# Side-chain replacements in an antibody Fv against a KTSC domain-containing protein

The target was a KTSC domain-containing protein from Alphaproteobacteria.

Target sequence: MPSTVIRFFRYDAEKRELLVLFVTGRRYIYEDVPPDVAEAFGNAFSKGQFFNHEIRDRYRSRELKQLA

Starting Fv: VH: EVQLVQSGAEVKKPGESLKISCKGSGYNFATSNIGWVRQMPGKGLEWMGIINLYDSDIRYSPSFQGQVTISADKSITTAYLQWSSLKASDTAMYYCARFEFKGSYTIQHWGQGTLVTVSS VL: DIVMTQTPLSSPVTLGQPASISCRSSQSLLNENGIIALYWLQQRPGQPPRLLIYEASNRASGVPDRFSGSGAGTDFTLKISRVEAEDVGVYYCMQSLGGQFTFGGGTKVEIK

All structures and effects on binding described here were predicted by computer, and none was measured.

Trial 1. Together, H:N28R, H:R59Y and H:F101L were predicted to be damaging relative to the starting design, which remained the reference, or best design so far. (H: and L: mark the Fv's heavy and light chains, target residues have no prefix, and each chain is numbered sequentially.) H:N28 had grazed D36 and E39, H:R59 had rested against F45, and H:F101 had contacted G42 and K47 while its backbone hydrogen-bonded to N43. The variant could not be placed reliably on the target, and no single replacement could be blamed.

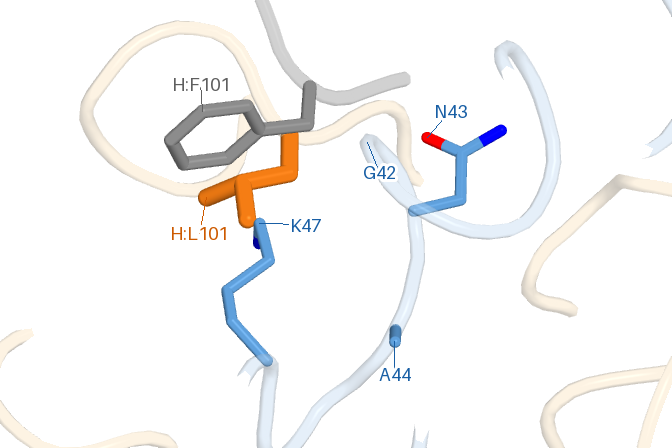
H:F101L beside G42, N43, A44 and K47, with the old side chain in gray, the new one in orange and target residues in blue. Dashes in these pictures mark polar contacts in a single prediction; the discussion ignores those that don't recur across predictions.

Trial 2. L:I35V was predicted to be tolerated, with no real gain, so the reference stood. Neither isoleucine nor the smaller valine kept contact with the target from this CDR-L1 position, which probably explained the indifference.

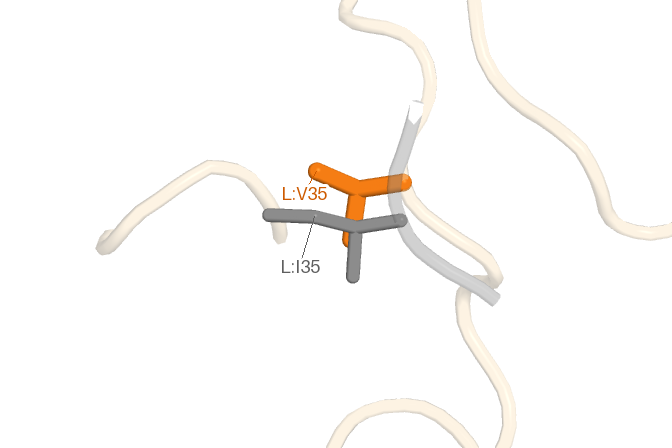
L:I35V, with no target residue near enough to be drawn.

Trial 3. The replacement L:G99L was predicted to be advantageous and entered the reference. Glycine at this CDR-L3 position had made no lasting contact, whereas leucine reached F45. That target loop residue already lay against several heavy-chain side chains, and a hydrophobic partner from the light chain plausibly buried more of its ring.

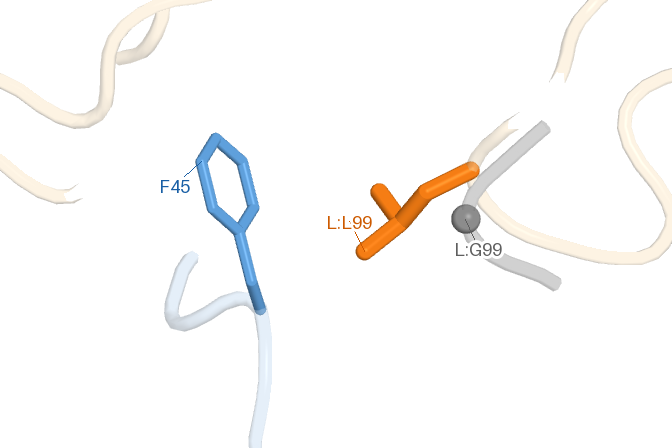
L:G99L shown with target residue F45.

Trial 4. For H:N52D, the predicted effect was damaging. The CDR-H2 asparagine had touched F45 and hydrogen-bonded to the backbone of N43; aspartate kept only the F45 contact. The two side chains are nearly the same shape, but aspartate is charged and lacks the amide NH2, which suggested that this site needed a hydrogen-bond donor.

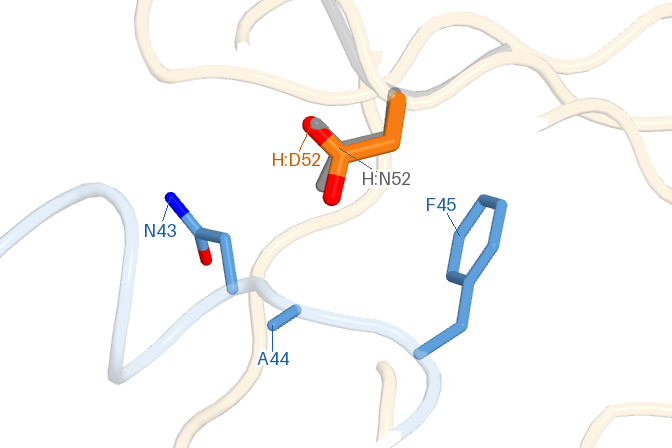
H:N52D next to N43, A44 and F45.

Trial 5. H:N33K was predicted to be severely damaging. In CDR-H1, H:N33 had supplied another hydrogen bond to the N43 backbone and had also leaned on F45. With lysine, no dependable binding arrangement emerged. A long, charged side chain probably could not fit where the short amide had met the target's main chain.

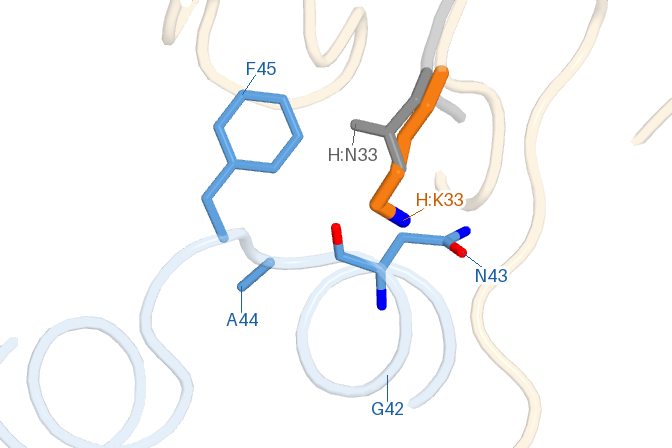
H:N33K laid onto the reference pose, with G42, N43, A44 and F45.

Trial 6. The combination of H:I50R, H:F99T and L:L99A was predicted to be strongly damaging. H:I50 and L:L99 had both pressed against F45, while H:F99 had only brushed N43, and the variant's position on the target was uncertain. Putting a charge beside the F45 ring and shortening the leucine could each have spoiled the hydrophobic packing, but their effects were not separated.

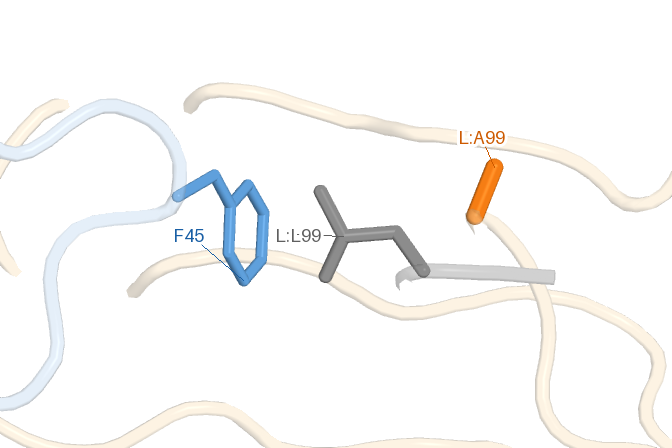
L:L99A near F45, superimposed on the reference pose.

Trial 7. With L:L99I, the prediction was of a tolerated, essentially neutral change. Isoleucine met F45 as leucine had, suggesting that nonpolar bulk mattered more than where the side chain branched. The reference kept its leucine.

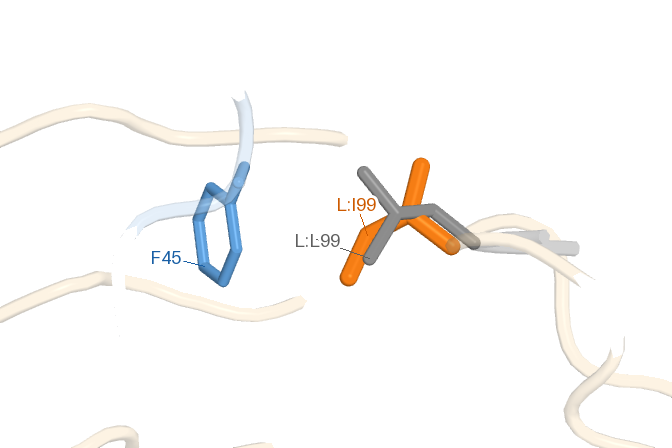
L:L99I alongside target residue F45.

Trial 8. H:D57M was predicted to be tolerated but offered no advantage and was not retained. Both aspartate and methionine lay against F45 from CDR-H2. Since exchanging a charged group for a nonpolar one made little difference, apparently not every neighbor of the ring had to be hydrophobic.

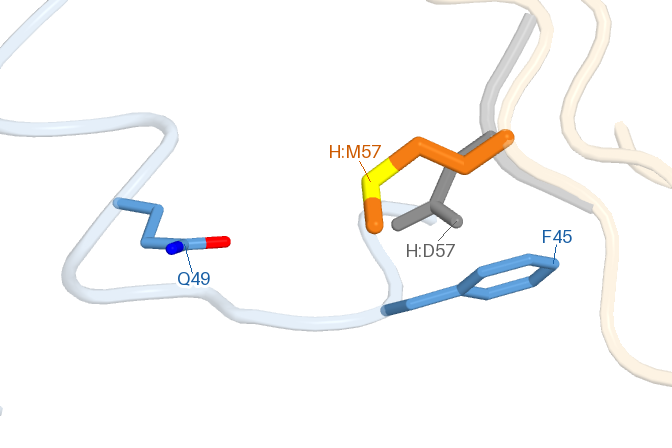
H:D57M with F45 and Q49.

Trial 9. The replacement H:N33Q was predicted to be damaging. Glutamine still touched F45 but lost the hydrogen bond to the N43 backbone. Elsewhere, H:F101 lost its contacts with G42 and K47 and its backbone bond to N43, although H:D55 gained a contact with F50. The extra methylene seemingly put the amide out of position and shifted the surrounding interface.

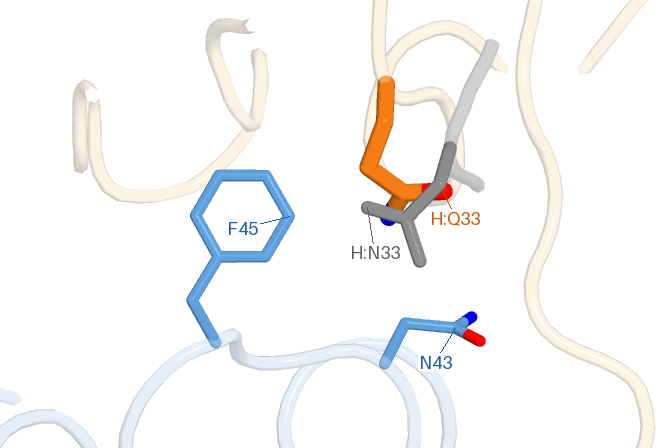
H:N33Q beside N43 and F45.

Trial 10. For H:N33Y, the predicted effect was highly damaging. Asparagine's bond to N43 and contact with F45 gave way to a complex that could not be modelled with confidence. An aromatic ring was probably too large for a site so close to the target's backbone.

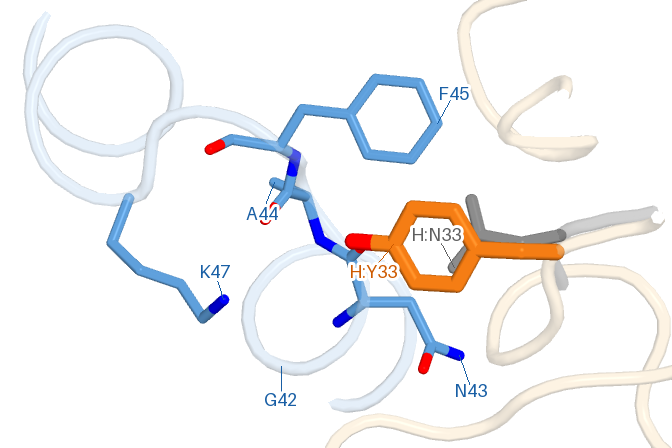
H:N33Y overlaid on the reference pose, among G42, N43, A44, F45 and K47.

Trial 11. H:N52W was predicted to be severely damaging. The asparagine had engaged both the N43 backbone and F45, but the tryptophan variant had no trustworthy placement. Tryptophan can donate a hydrogen bond, so donor chemistry alone appeared insufficient: the side chain probably had to be compact as well.

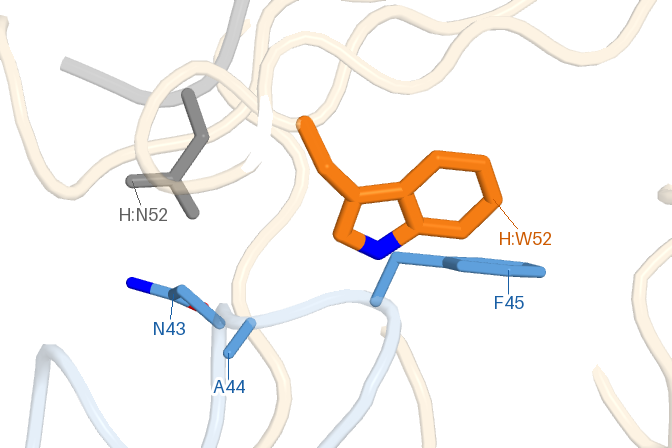
H:N52W with target residues N43, A44 and F45.

Trial 12. Made together, H:N28Y, H:N33Q and H:Y105F were predicted to be very damaging. In the reference, H:N28 hydrogen-bonded to D36, H:N33 to the backbone of N43, and H:Y105 to the backbone of N43 and A44, with the latter two Fv residues also touching F45. The new contacts could not be established. H:N33Q had been damaging alone and likely contributed, but this trial did not reveal what caused the larger loss.

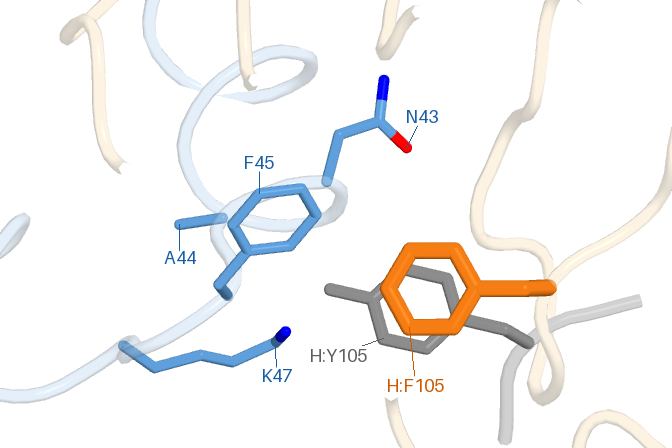
H:Y105F near N43, A44, F45 and K47.

Trial 13. L:I36T was predicted to be tolerated, leaving the reference unchanged. Neither residue made a persistent target contact from this part of CDR-L1, so the smaller, more polar threonine presumably had little to gain or lose.

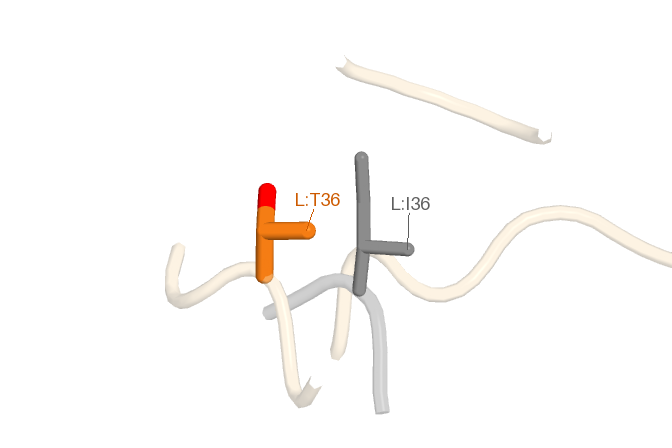
L:I36T, with no target residue within drawing distance.

Trial 14. In CDR-H3, H:F101H was predicted to be tolerated, without enough benefit to be adopted. Histidine preserved the G42 contact and the hydrogen bond to N43, but no longer reached K47. That bond came from the Fv's backbone, which may explain why a different ring could serve.

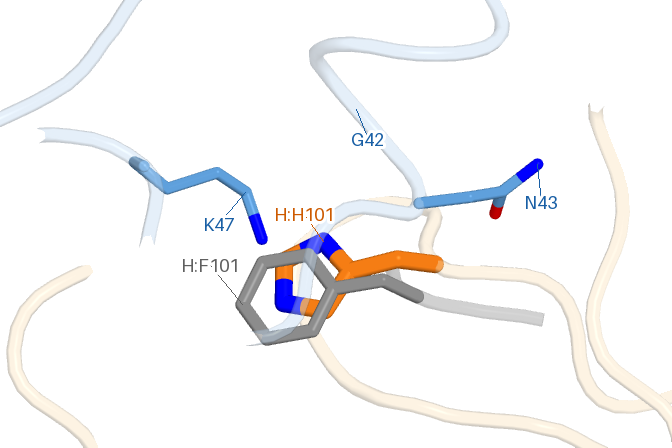
H:F101H beside G42, N43 and K47.

Trial 15. H:N33S was predicted to be damaging. Serine stayed against F45, but the bond to the N43 backbone disappeared, as did the contact between H:F101 and K47. Serine was probably too short, just as glutamine had seemed too long. Along with lysine and tyrosine, these variants pointed to a need for asparagine's particular reach and geometry.

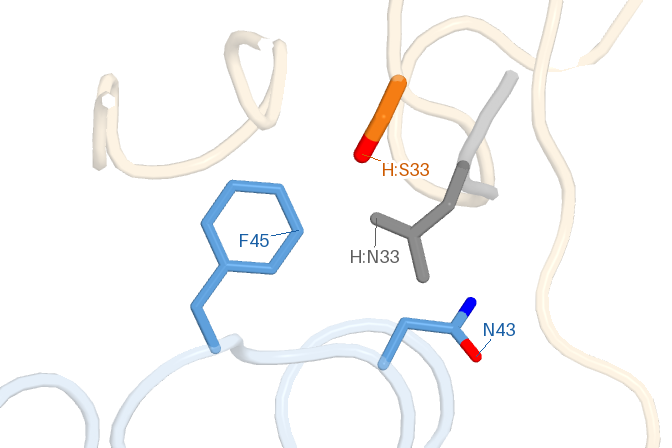
H:N33S shown with N43 and F45.

Trial 16. On its own, H:Y105F was predicted to be advantageous, and the variant became the reference. Removing the hydroxyl in CDR-H3 gave up hydrogen bonds to the backbone of N43 and A44, while the ring settled against N43 and still met F45. The contacts did not readily explain the gain; perhaps those bonds had not repaid the cost of burying a polar group. The same replacement had appeared in trial 12, showing how a damaging combination could conceal a useful member.

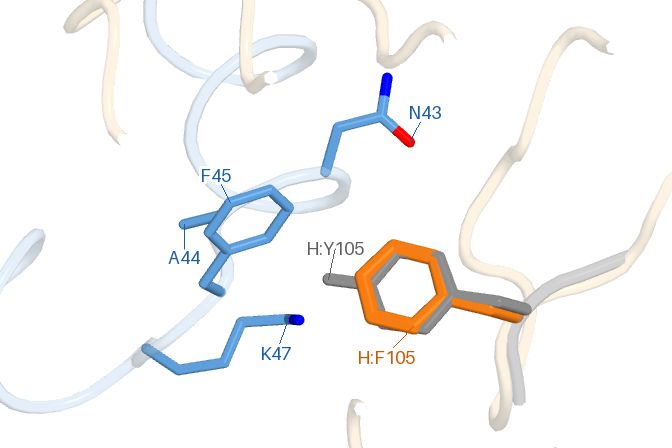
H:Y105F with target residues N43, A44, F45 and K47.

Trial 17. The predicted effect of H:N52F was strongly damaging. Phenylalanine's side chain could not reproduce asparagine's bond to the N43 backbone, and no reliable complex showed whether it still met F45. Both aromatic replacements here were more damaging than aspartate, consistent with crowding on top of a lost hydrogen bond.

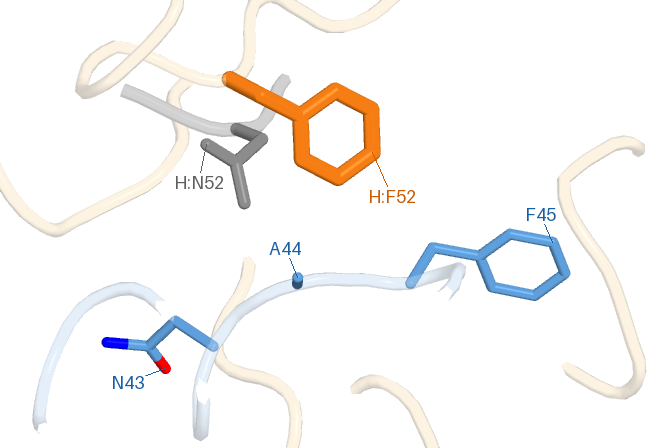
H:N52F next to N43, A44 and F45.

Trial 18. Jointly, H:D57E, H:Q108D and L:N33F were predicted to be advantageous, and all three entered the reference. Where L:N33 had only skimmed R7, phenylalanine lay along the target strand at R7, F8 and F9. H:E57 maintained the F45 contact, and neither H:Q108 nor H:D108 steadily touched the target. Meanwhile, H:F101 gained a contact with F9, and H:N33 lost its contact with F45. The added packing on the strand was a plausible source of the gain, but no variant isolated it.

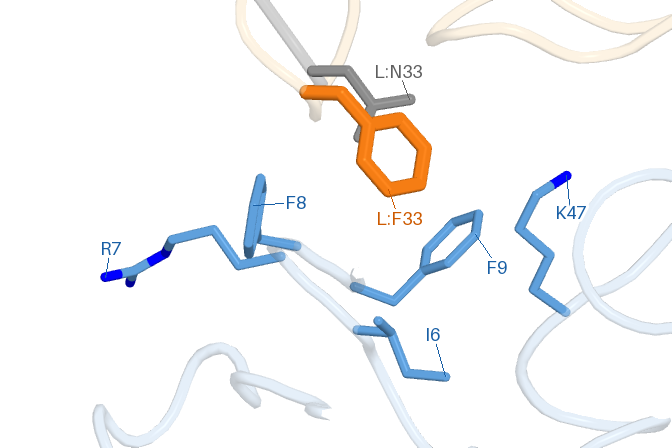
L:N33F with I6, R7, F8, F9 and K47.

The best design overall came from trial 18 and carried H:D57E, H:Y105F, H:Q108D, L:N33F and L:G99L. Together these were predicted to be highly advantageous relative to the start, and the interface was modelled with confidence.

Final Fv: VH: EVQLVQSGAEVKKPGESLKISCKGSGYNFATSNIGWVRQMPGKGLEWMGIINLYDSEIRYSPSFQGQVTISADKSITTAYLQWSSLKASDTAMYYCARFEFKGSFTIDHWGQGTLVTVSS VL: DIVMTQTPLSSPVTLGQPASISCRSSQSLLNEFGIIALYWLQQRPGQPPRLLIYEASNRASGVPDRFSGSGAGTDFTLKISRVEAEDVGVYYCMQSLGLQFTFGGGTKVEIK

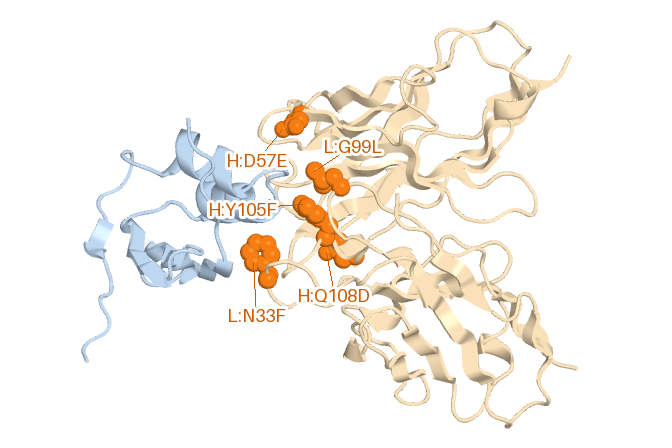
The whole final complex, with the target in pale blue, the Fv in pale orange and side chains that differ from the start as orange spheres.

The predictions favored a binder centered on the target's N43 and F45. Asparagines at H:N33 and H:N52 hydrogen-bonded to the N43 backbone, and every replacement tried at either was damaging. Around F45, the favored arrangement combined H:I50 and H:R59 with leucine or isoleucine at L:99, while H:57 accepted acidic or nonpolar side chains. Phenylalanine was preferred to tyrosine at H:105, and either phenylalanine or histidine served at H:101.

Beyond this center, the favored design placed an aromatic ring at L:33 against the strand from R7 to F9, although that replacement was tested only in combination. H:N28 bonded to D36, and H:T31 and H:Y54 covered helical residues including E39, A40, F50 and E54. H:E100 bonded to N43 but sat near the like-charged E39. These last three Fv positions were never varied, so their preferences remained unknown. Above all, the predictions argued against adding bulk or charge at the two central asparagines, or altering their length, and more tentatively against disturbing the hydrophobic packing around F45.